Q: The target is a DUF302 domain-containing protein from Alphaproteobacteria: MNPLFATIVATAMLGMAFTITPGRAAGDDVMTVETDAAFADVATGVENAIVNRGYAIDYHGFIGDMLKRTASDVEAGKALYKDAEFFTFCSAVVSRKVMEADIGDIAYCPYVVFVYEAEANPGTVVVGHRLLPAGGERDQVNVLLGEIVTSAAEGF

The starting minibinder is: NSSFRNLFLKRTEKLLKKAIKRFKEAGLEEAVAYKRVRLAAVEAALAGEGEAAAEAEAKEKELRKRLRKFLKKNPEKLELFRRIKAQL

Folding the sequences together gives this model.
Amino acid sequence: MNPLFATIVATAMLGMAFTITPGRAAGDDVMTVETDAAFADVATGVENAIVNRGYAIDYHGFIGDMLKRTASDVEAGKALYKDAEFFTFCSAVVSRKVMEADIGDIAYCPYVVFVYEAEANPGTVVVGHRLLPAGGERDQVNVLLGEIVTSAAEGF
Amino acid sequence: NSSFRNLFLKRTEKLLKKAIKRFKEAGLEEAVAYKRVRLAAVEAALAGEGEAAAEAEAKEKELRKRLRKFLKKNPEKLELFRRIKAQL
């Protein structure tokens, strides 16, 4: 087997770093942090981290509750989340700079921060955000969102 | 794994140094101890020292648990911690 295949196998071992390493993103379009803090403390932490920076939350979604209420309607076989929520916001200051640099970047508003505890992994809370494409002023948004996520992950 | 990683880590390092100063000024030494271990993890990650970063992250997890228990038993210190954190 050539070195490339061996490397790919080691990266699927790999999957060790991928599947069990804290902070490994589910894909290239999200950033996540795992924490052992209680779900409610992490969710409150997201809200506080947004509001304390002077932003208004545009929408606070209770997706976990919605999925529980509708489970029988779609004959769901397994509960997905013990709890799951998301928060959306936009910033007149930060978002304006992004859109001034590239008018098409309105596509990335609002910013979304999500929190979940999977039924399959009790005691582990995941908090994360959608990544904007790298480059320019978008990097500052990804830094801001990362600061919110890591602050919330503390669970204080 | 993206162009913002070093920017994020450098910002985190700066914020942790500010936090340590503010918690020390407030006399909240349990928060200082926790934030110092977080800082060590970030600095190891910036230096590309993966094993040292992993060790510091494990220690950070332990100190975070201890700090959480401490603050839960001391609600006035939890309020102080949250107030300082909101100002950072």

A: Every structure and effect described here comes from computational prediction, not measurement.

Q: Is p.Leu7Phe with p.Leu67Phe in the binder bad news for binding?

A: Yes, predicted binding weakens, so the starting design remains the parent, the best design so far. Binder Phe7 keeps leucine's contact with target Val143 and adds Asp139, while Phe67 meets target Phe156 as leucine does. The binder shifts, however, and its Phe8 and Arg64 lose packing against target Glu147 and Phe156, respectively. One or both rings may be too bulky.

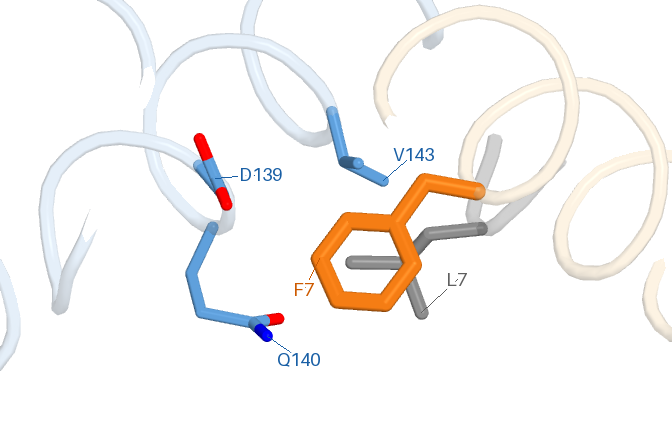
Binder p.Leu7Phe, with the old side chain gray, the new one orange, and target Asp139, Gln140 and Val143 blue. In every panel, a dashed line is a polar contact in that particular model; the text goes by what most predictions agree on, which may be fewer bonds.

Q: What is the expected affinity change for the p.Arg68Met mutant?

A: None to speak of, and the parent stays. Binder Arg68 forms a salt bridge with target Asp36, lies against Ala37 and Phe156, and hydrogen-bonds to the Glu154 backbone. Methionine only packs against target Gly155 and Phe156, but binder Arg64 takes over the backbone bond, which may compensate.

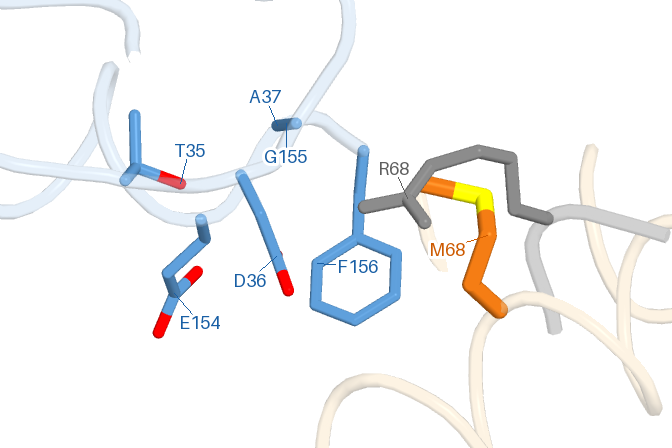
Binder p.Arg68Met with target Asp36, Ala37, Glu154, Gly155 and Phe156.

Q: How would binding shift if the binder took on p.Arg11Glu?

A: It is predicted to weaken. Both side chains touch target Val143, but arginine's salt bridge with target Glu147 gives way to two neighboring negative charges. Repulsion and the lost pairing are the likely causes.

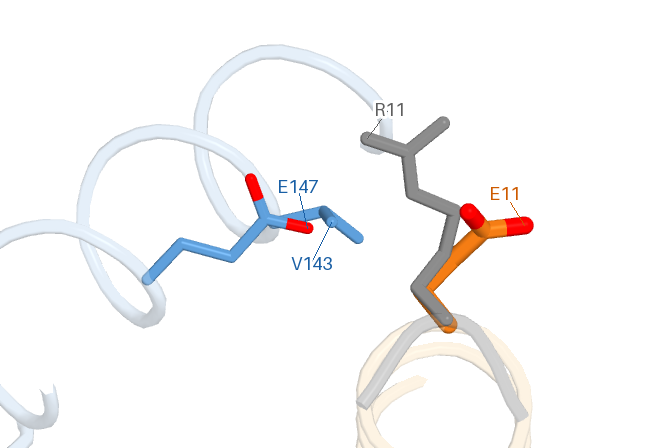
Binder p.Arg11Glu with target Val143 and Glu147.

Q: Is p.Lys61Gly with p.Leu67Glu bad news?

A: Yes, modelled binding is weaker. Gly61 gives up a glancing contact with target Asp36, and Glu67 loses leucine's packing against target Phe156. Glycine may loosen the binder's third helix, and a carboxylate is a poor partner for a phenyl ring, but the two effects cannot be separated.

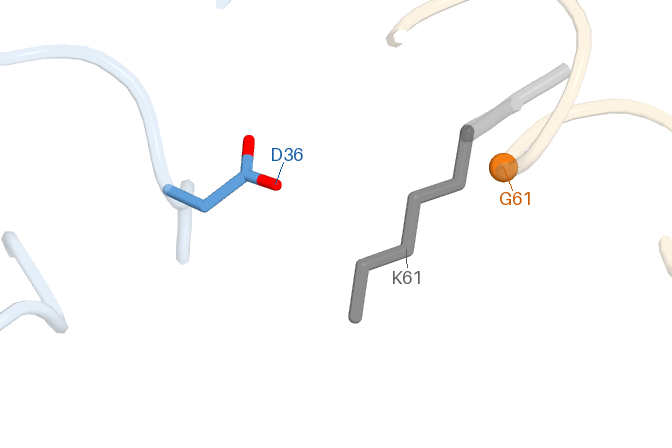
Binder p.Lys61Gly with target Asp36.

Q: What affinity change is expected for p.Arg64Ala with p.Arg68Phe?

A: A large decrease. Ala64 loses arginine's packing against target Glu154 and Phe156. Phe68 touches only target Phe156, without the Asp36 salt bridge or Glu154 backbone bond. Since methionine is tolerated at 68 while Arg64 supplies that bond, removing both arginines may leave no backup.

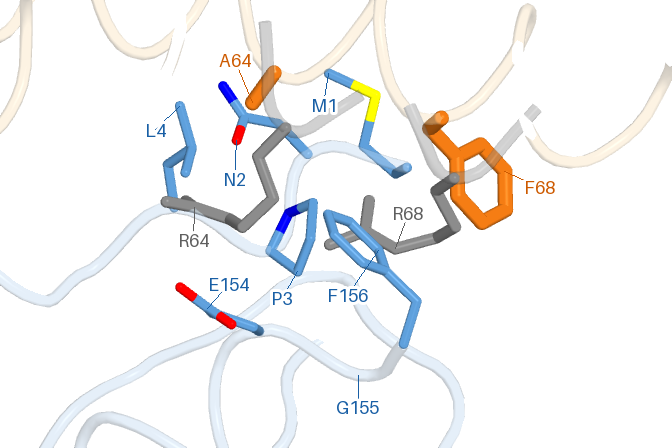
Binder p.Arg64Ala and p.Arg68Phe with target Glu154, Gly155 and Phe156.

Q: How would binding shift with p.Phe4Trp?

A: It is predicted to strengthen, and this mutant becomes the parent. At the start of the binder's first helix, tryptophan meets the same target residues as phenylalanine: Leu131, Asp139 and Asn142. Its larger ring plausibly covers that patch better, although the binder moves and its Leu15 leaves target Glu147.

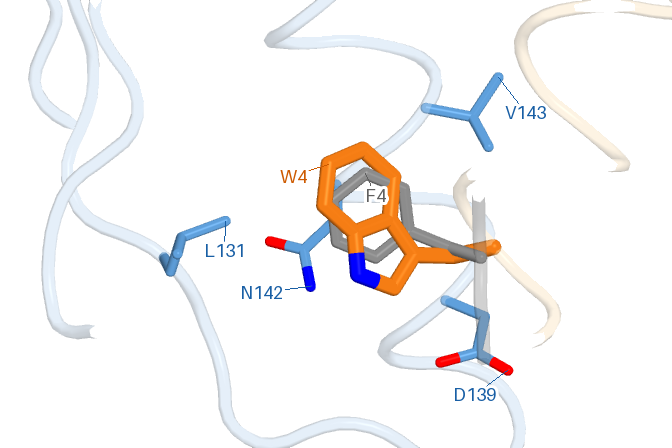
Binder p.Phe4Trp with target Leu131, Asp139, Asn142 and Val143.

Q: Would p.Tyr34Ser be bad news for binding?

A: Yes, predicted affinity falls. From the binder's second helix, Tyr34 hydrogen-bonds to target Glu154 and rests against both it and Phe156. Serine also has a hydroxyl but makes no lasting contact, presumably because it is too short.

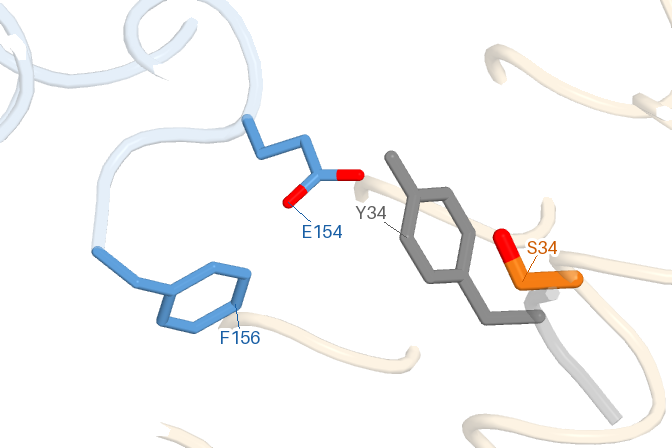
Binder p.Tyr34Ser with target Glu154 and Phe156.

Q: What is the expected affinity change for p.Ser2Pro with p.Lys35Tyr?

A: An increase, so both swaps join the parent. Pro2 brushes target Ala134, where serine has no stable contact. Tyr35 replaces a salt bridge to target Glu154 with a hydrogen bond and packing. As the binder resettles, its Ser3 bonds to the target Gly135 backbone and its Arg11 to target Gln140. Either swap could be responsible.

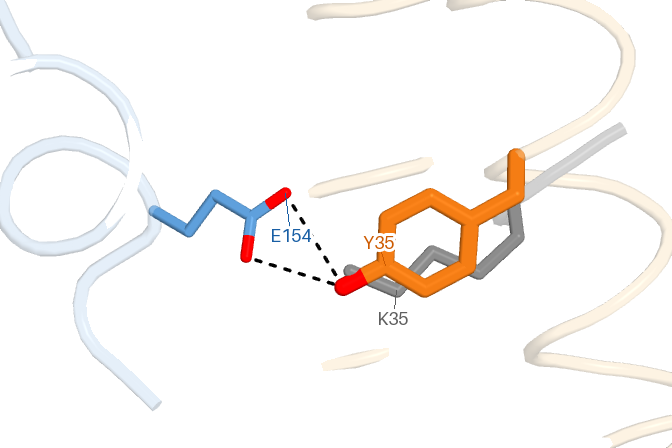
Binder p.Lys35Tyr with target Glu154.

Q: How would binding respond to p.Asn6Arg?

A: It is predicted to stay about level, and the parent is kept. Neither side chain engages the target steadily. Binder Phe8 and Glu60 slip off target Pro22 and Ile20, suggesting those contacts matter little.

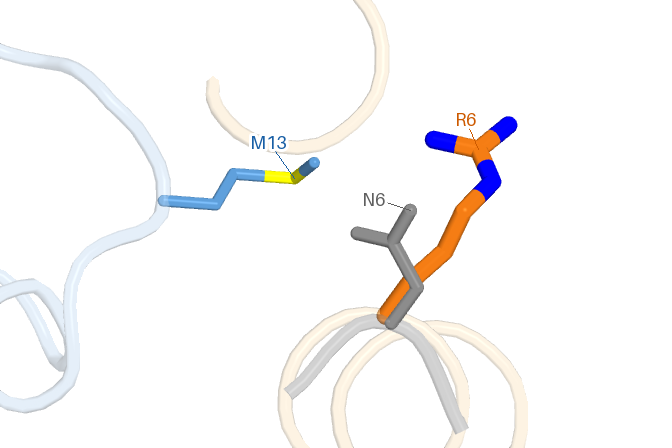
Binder p.Asn6Arg with target Met13.

Q: Is p.Ser3Gly with p.Trp4Lys bad news?

A: Yes, predicted binding is far weaker. Gly3 loses serine's hydrogen bonds to target Asp139 and the Gly135 backbone. Lys4 merely grazes target Ala134 and Asn142, whereas tryptophan covers both, plus Leu131 and Asp139. Together the swaps appear to remove an anchor.

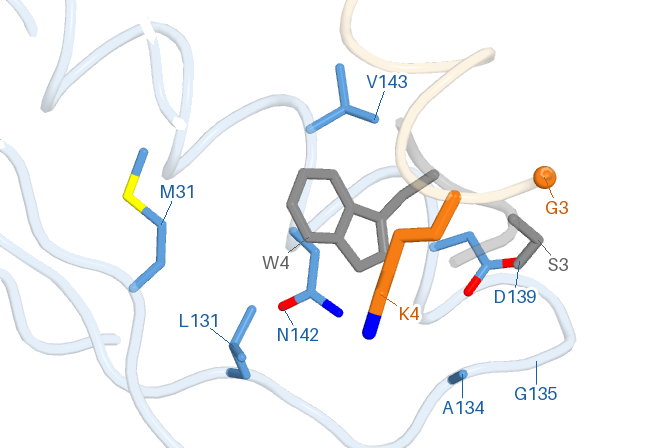
Binder p.Ser3Gly and p.Trp4Lys with target Leu131, Ala134, Gly135, Asp139 and Asn142.

Q: What affinity change is expected for p.Phe81Val?

A: An increase, making this mutant the parent. In the binder's fourth helix, valine still touches target Phe156. The smaller side chain may let the binder seat better: its Arg11 and Leu15 gain packing against target Glu147, and its Arg38 hydrogen-bonds to target Thr150, though Arg11's bond to target Gln140 goes.

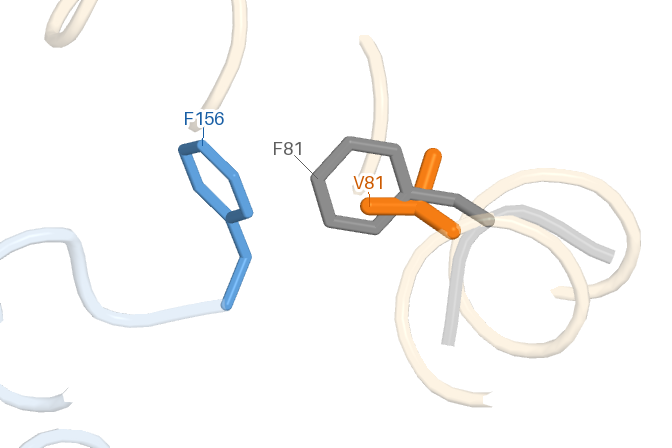
Binder p.Phe81Val with target Phe156.

Q: How would binding shift if the binder took on p.Leu67Ile and p.Leu71Lys?

A: It is expected to weaken. Ile67 keeps contact with target Phe156, but Lys71 leaves that ring for a salt bridge with target Asp41, and binder Arg68 comes off the ring too. The new charge pair seems not to repay the lost packing, though isoleucine may share the blame.

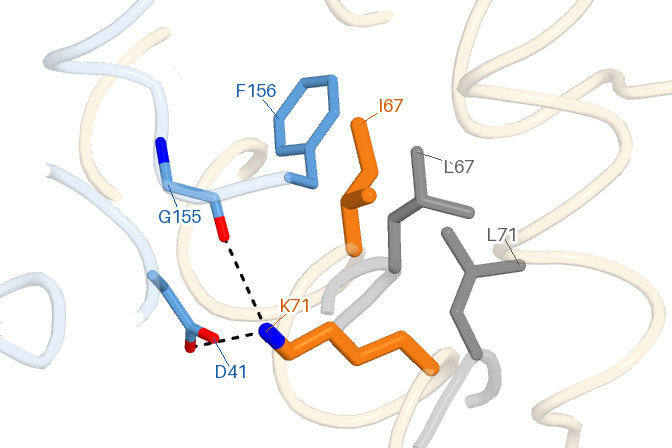
Binder p.Leu67Ile and p.Leu71Lys with target Asp41, Gly155 and Phe156.

Q: Is the reversal p.Tyr35Lys bad news?

A: No, it is predicted to be neither good nor bad, so Tyr35 stays. Lysine restores the salt bridge to target Glu154 in place of tyrosine's hydrogen bond and packing. Either seems adequate, which cautions against crediting tyrosine alone for its earlier gain alongside binder Pro2.

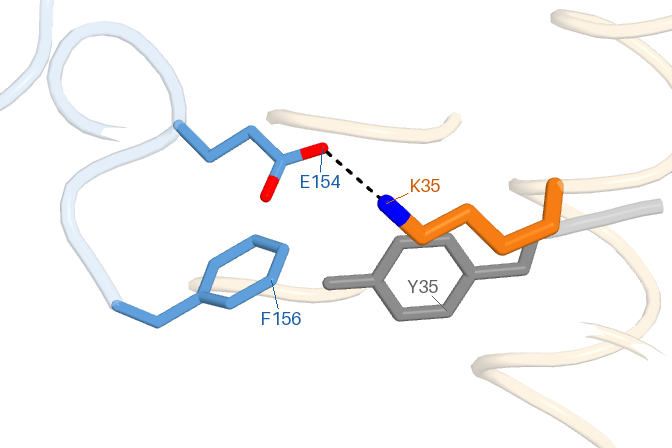
Binder p.Tyr35Lys with target Glu154 and Phe156.

Q: What is the expected affinity change for p.Ala45Leu?

A: Essentially none, and the parent stands. Binder Ala45, in the second helix, has no regular target partner, and leucine only skims target Ala17, probably burying too little surface to matter.

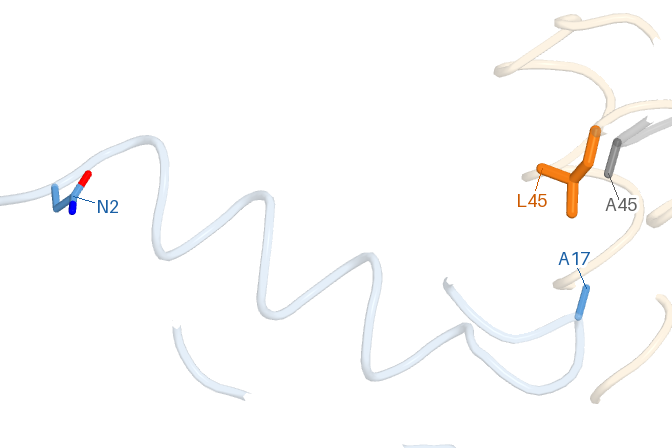
Binder p.Ala45Leu with target Asn2 and Ala17.

Q: How would binding shift with p.Glu60Ala and p.Arg64Phe?

A: It is predicted to weaken. Ala60 gains a faint touch on target Ala17, and Phe64 adds target Phe156 to arginine's contact with Glu154. But binder Tyr34 loses its hold on both Glu154 and Phe156, so the new ring may be displacing a more useful one.

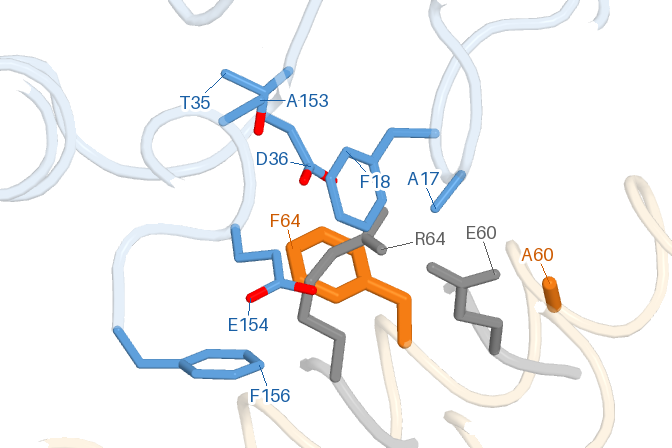
Binder p.Glu60Ala and p.Arg64Phe with target Ala17, Glu154 and Phe156.

Q: Is p.Trp4Phe with p.Arg38Tyr bad news?

A: Yes, computed binding declines. Of tryptophan's target partners, Phe4 keeps only Asn142. Tyr38 turns to target Met16 and Phe18, giving up arginine's Thr150 hydrogen bond and Glu154 salt bridge. This fits the earlier preference for tryptophan, though both swaps may contribute.

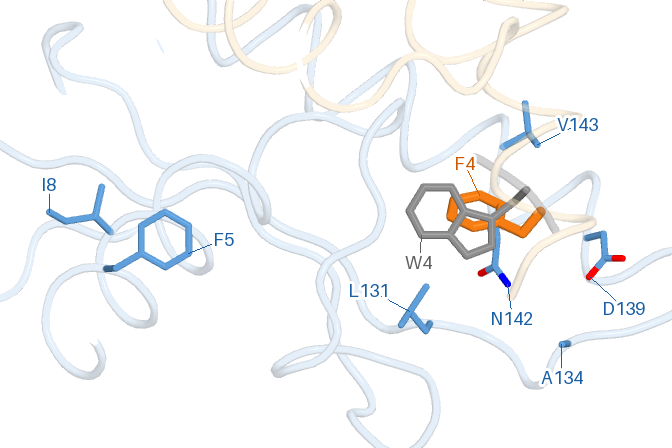
Binder p.Trp4Phe with target Leu131, Ala134, Asp139 and Asn142.

Q: What affinity change is expected for p.Ala45Asn?

A: None to speak of, so alanine stays. Asparagine likewise finds no steady target contact. With polar and nonpolar swaps both tolerated, this position appears peripheral.

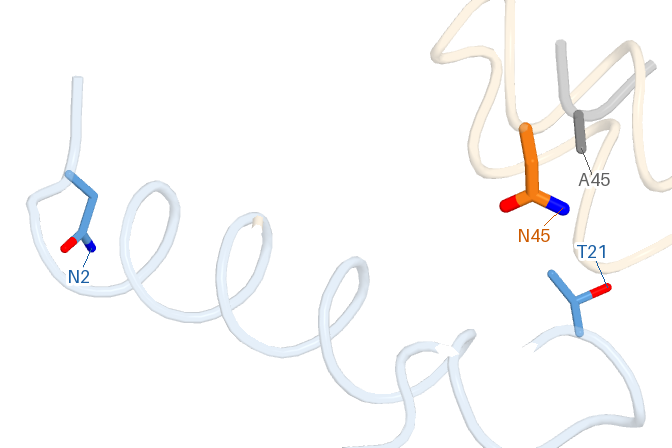
Binder p.Ala45Asn with target Asn2 and Thr21.

Q: How would binding shift with p.Leu7Val and p.Lys85Asn?

A: It is predicted to weaken sharply. Binder position 7 moves from target Asp139 to Val143. Binder Lys85 forms a salt bridge with target Glu154, hydrogen-bonds to Ser151 and the Phe156 backbone, and lies against Phe156, which the shorter, neutral asparagine scarcely reaches. Losing that network is a plausible cause, though neither swap is tested alone.

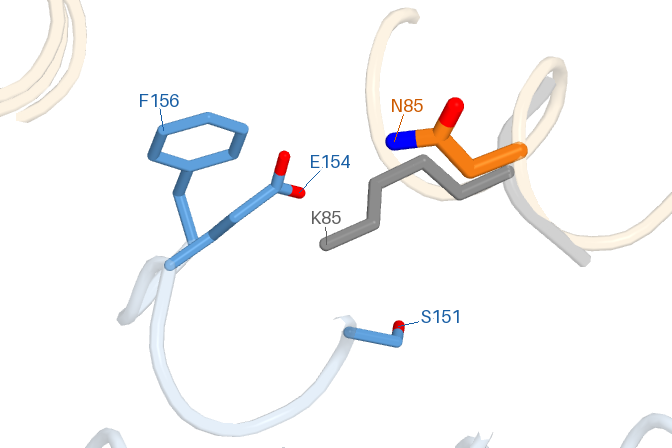
Binder p.Lys85Asn with target Ser151, Glu154 and Phe156.

Q: Which design comes out best overall?

A: The one carrying p.Ser2Pro, p.Phe4Trp, p.Lys35Tyr and p.Phe81Val. Its interface is modelled with confidence, and its predicted binding is far better than the starting design's.

Its sequence is: NPSWRNLFLKRTEKLLKKAIKRFKEAGLEEAVAYYRVRLAAVEAALAGEGEAAAEAEAKEKELRKRLRKFLKKNPEKLELVRRIKAQL

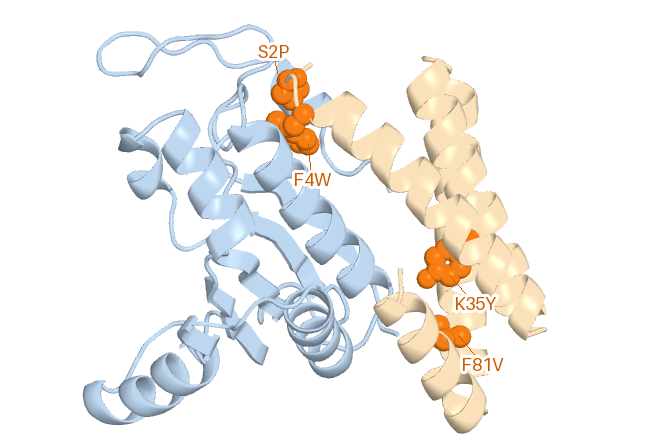
The final complex, with the target pale blue, the binder pale orange and side chains that differ from the start as orange spheres.

Q: What does this target want from a binder?

A: The predictions favor holding two patches. At one, binder Trp4 lays a large aromatic ring over target Leu131, Ala134, Asp139 and Asn142, with binder Ser3 supplying hydrogen bonds. Farther along that helix, the positive Arg11 pairs with target Glu147.

At the other, target Phe156 is surrounded by the binder's Tyr34 ring and nonpolar Leu67, Leu71, Leu78 and Val81, with valine preferred to phenylalanine at 81. Neighboring target Glu154 takes hydrogen bonds and positive charge from binder Tyr34, Arg38, Lys85 and either tyrosine or lysine at 35.

On the binder, the predictions argue against an acid at 11 or a short side chain at 34. Paired swaps also warn, less specifically, against charge at 4, 67 or 71, shortening Lys85, or removing Arg64 and Arg68 together. The swaps at 6 and 45 offer no predicted gain.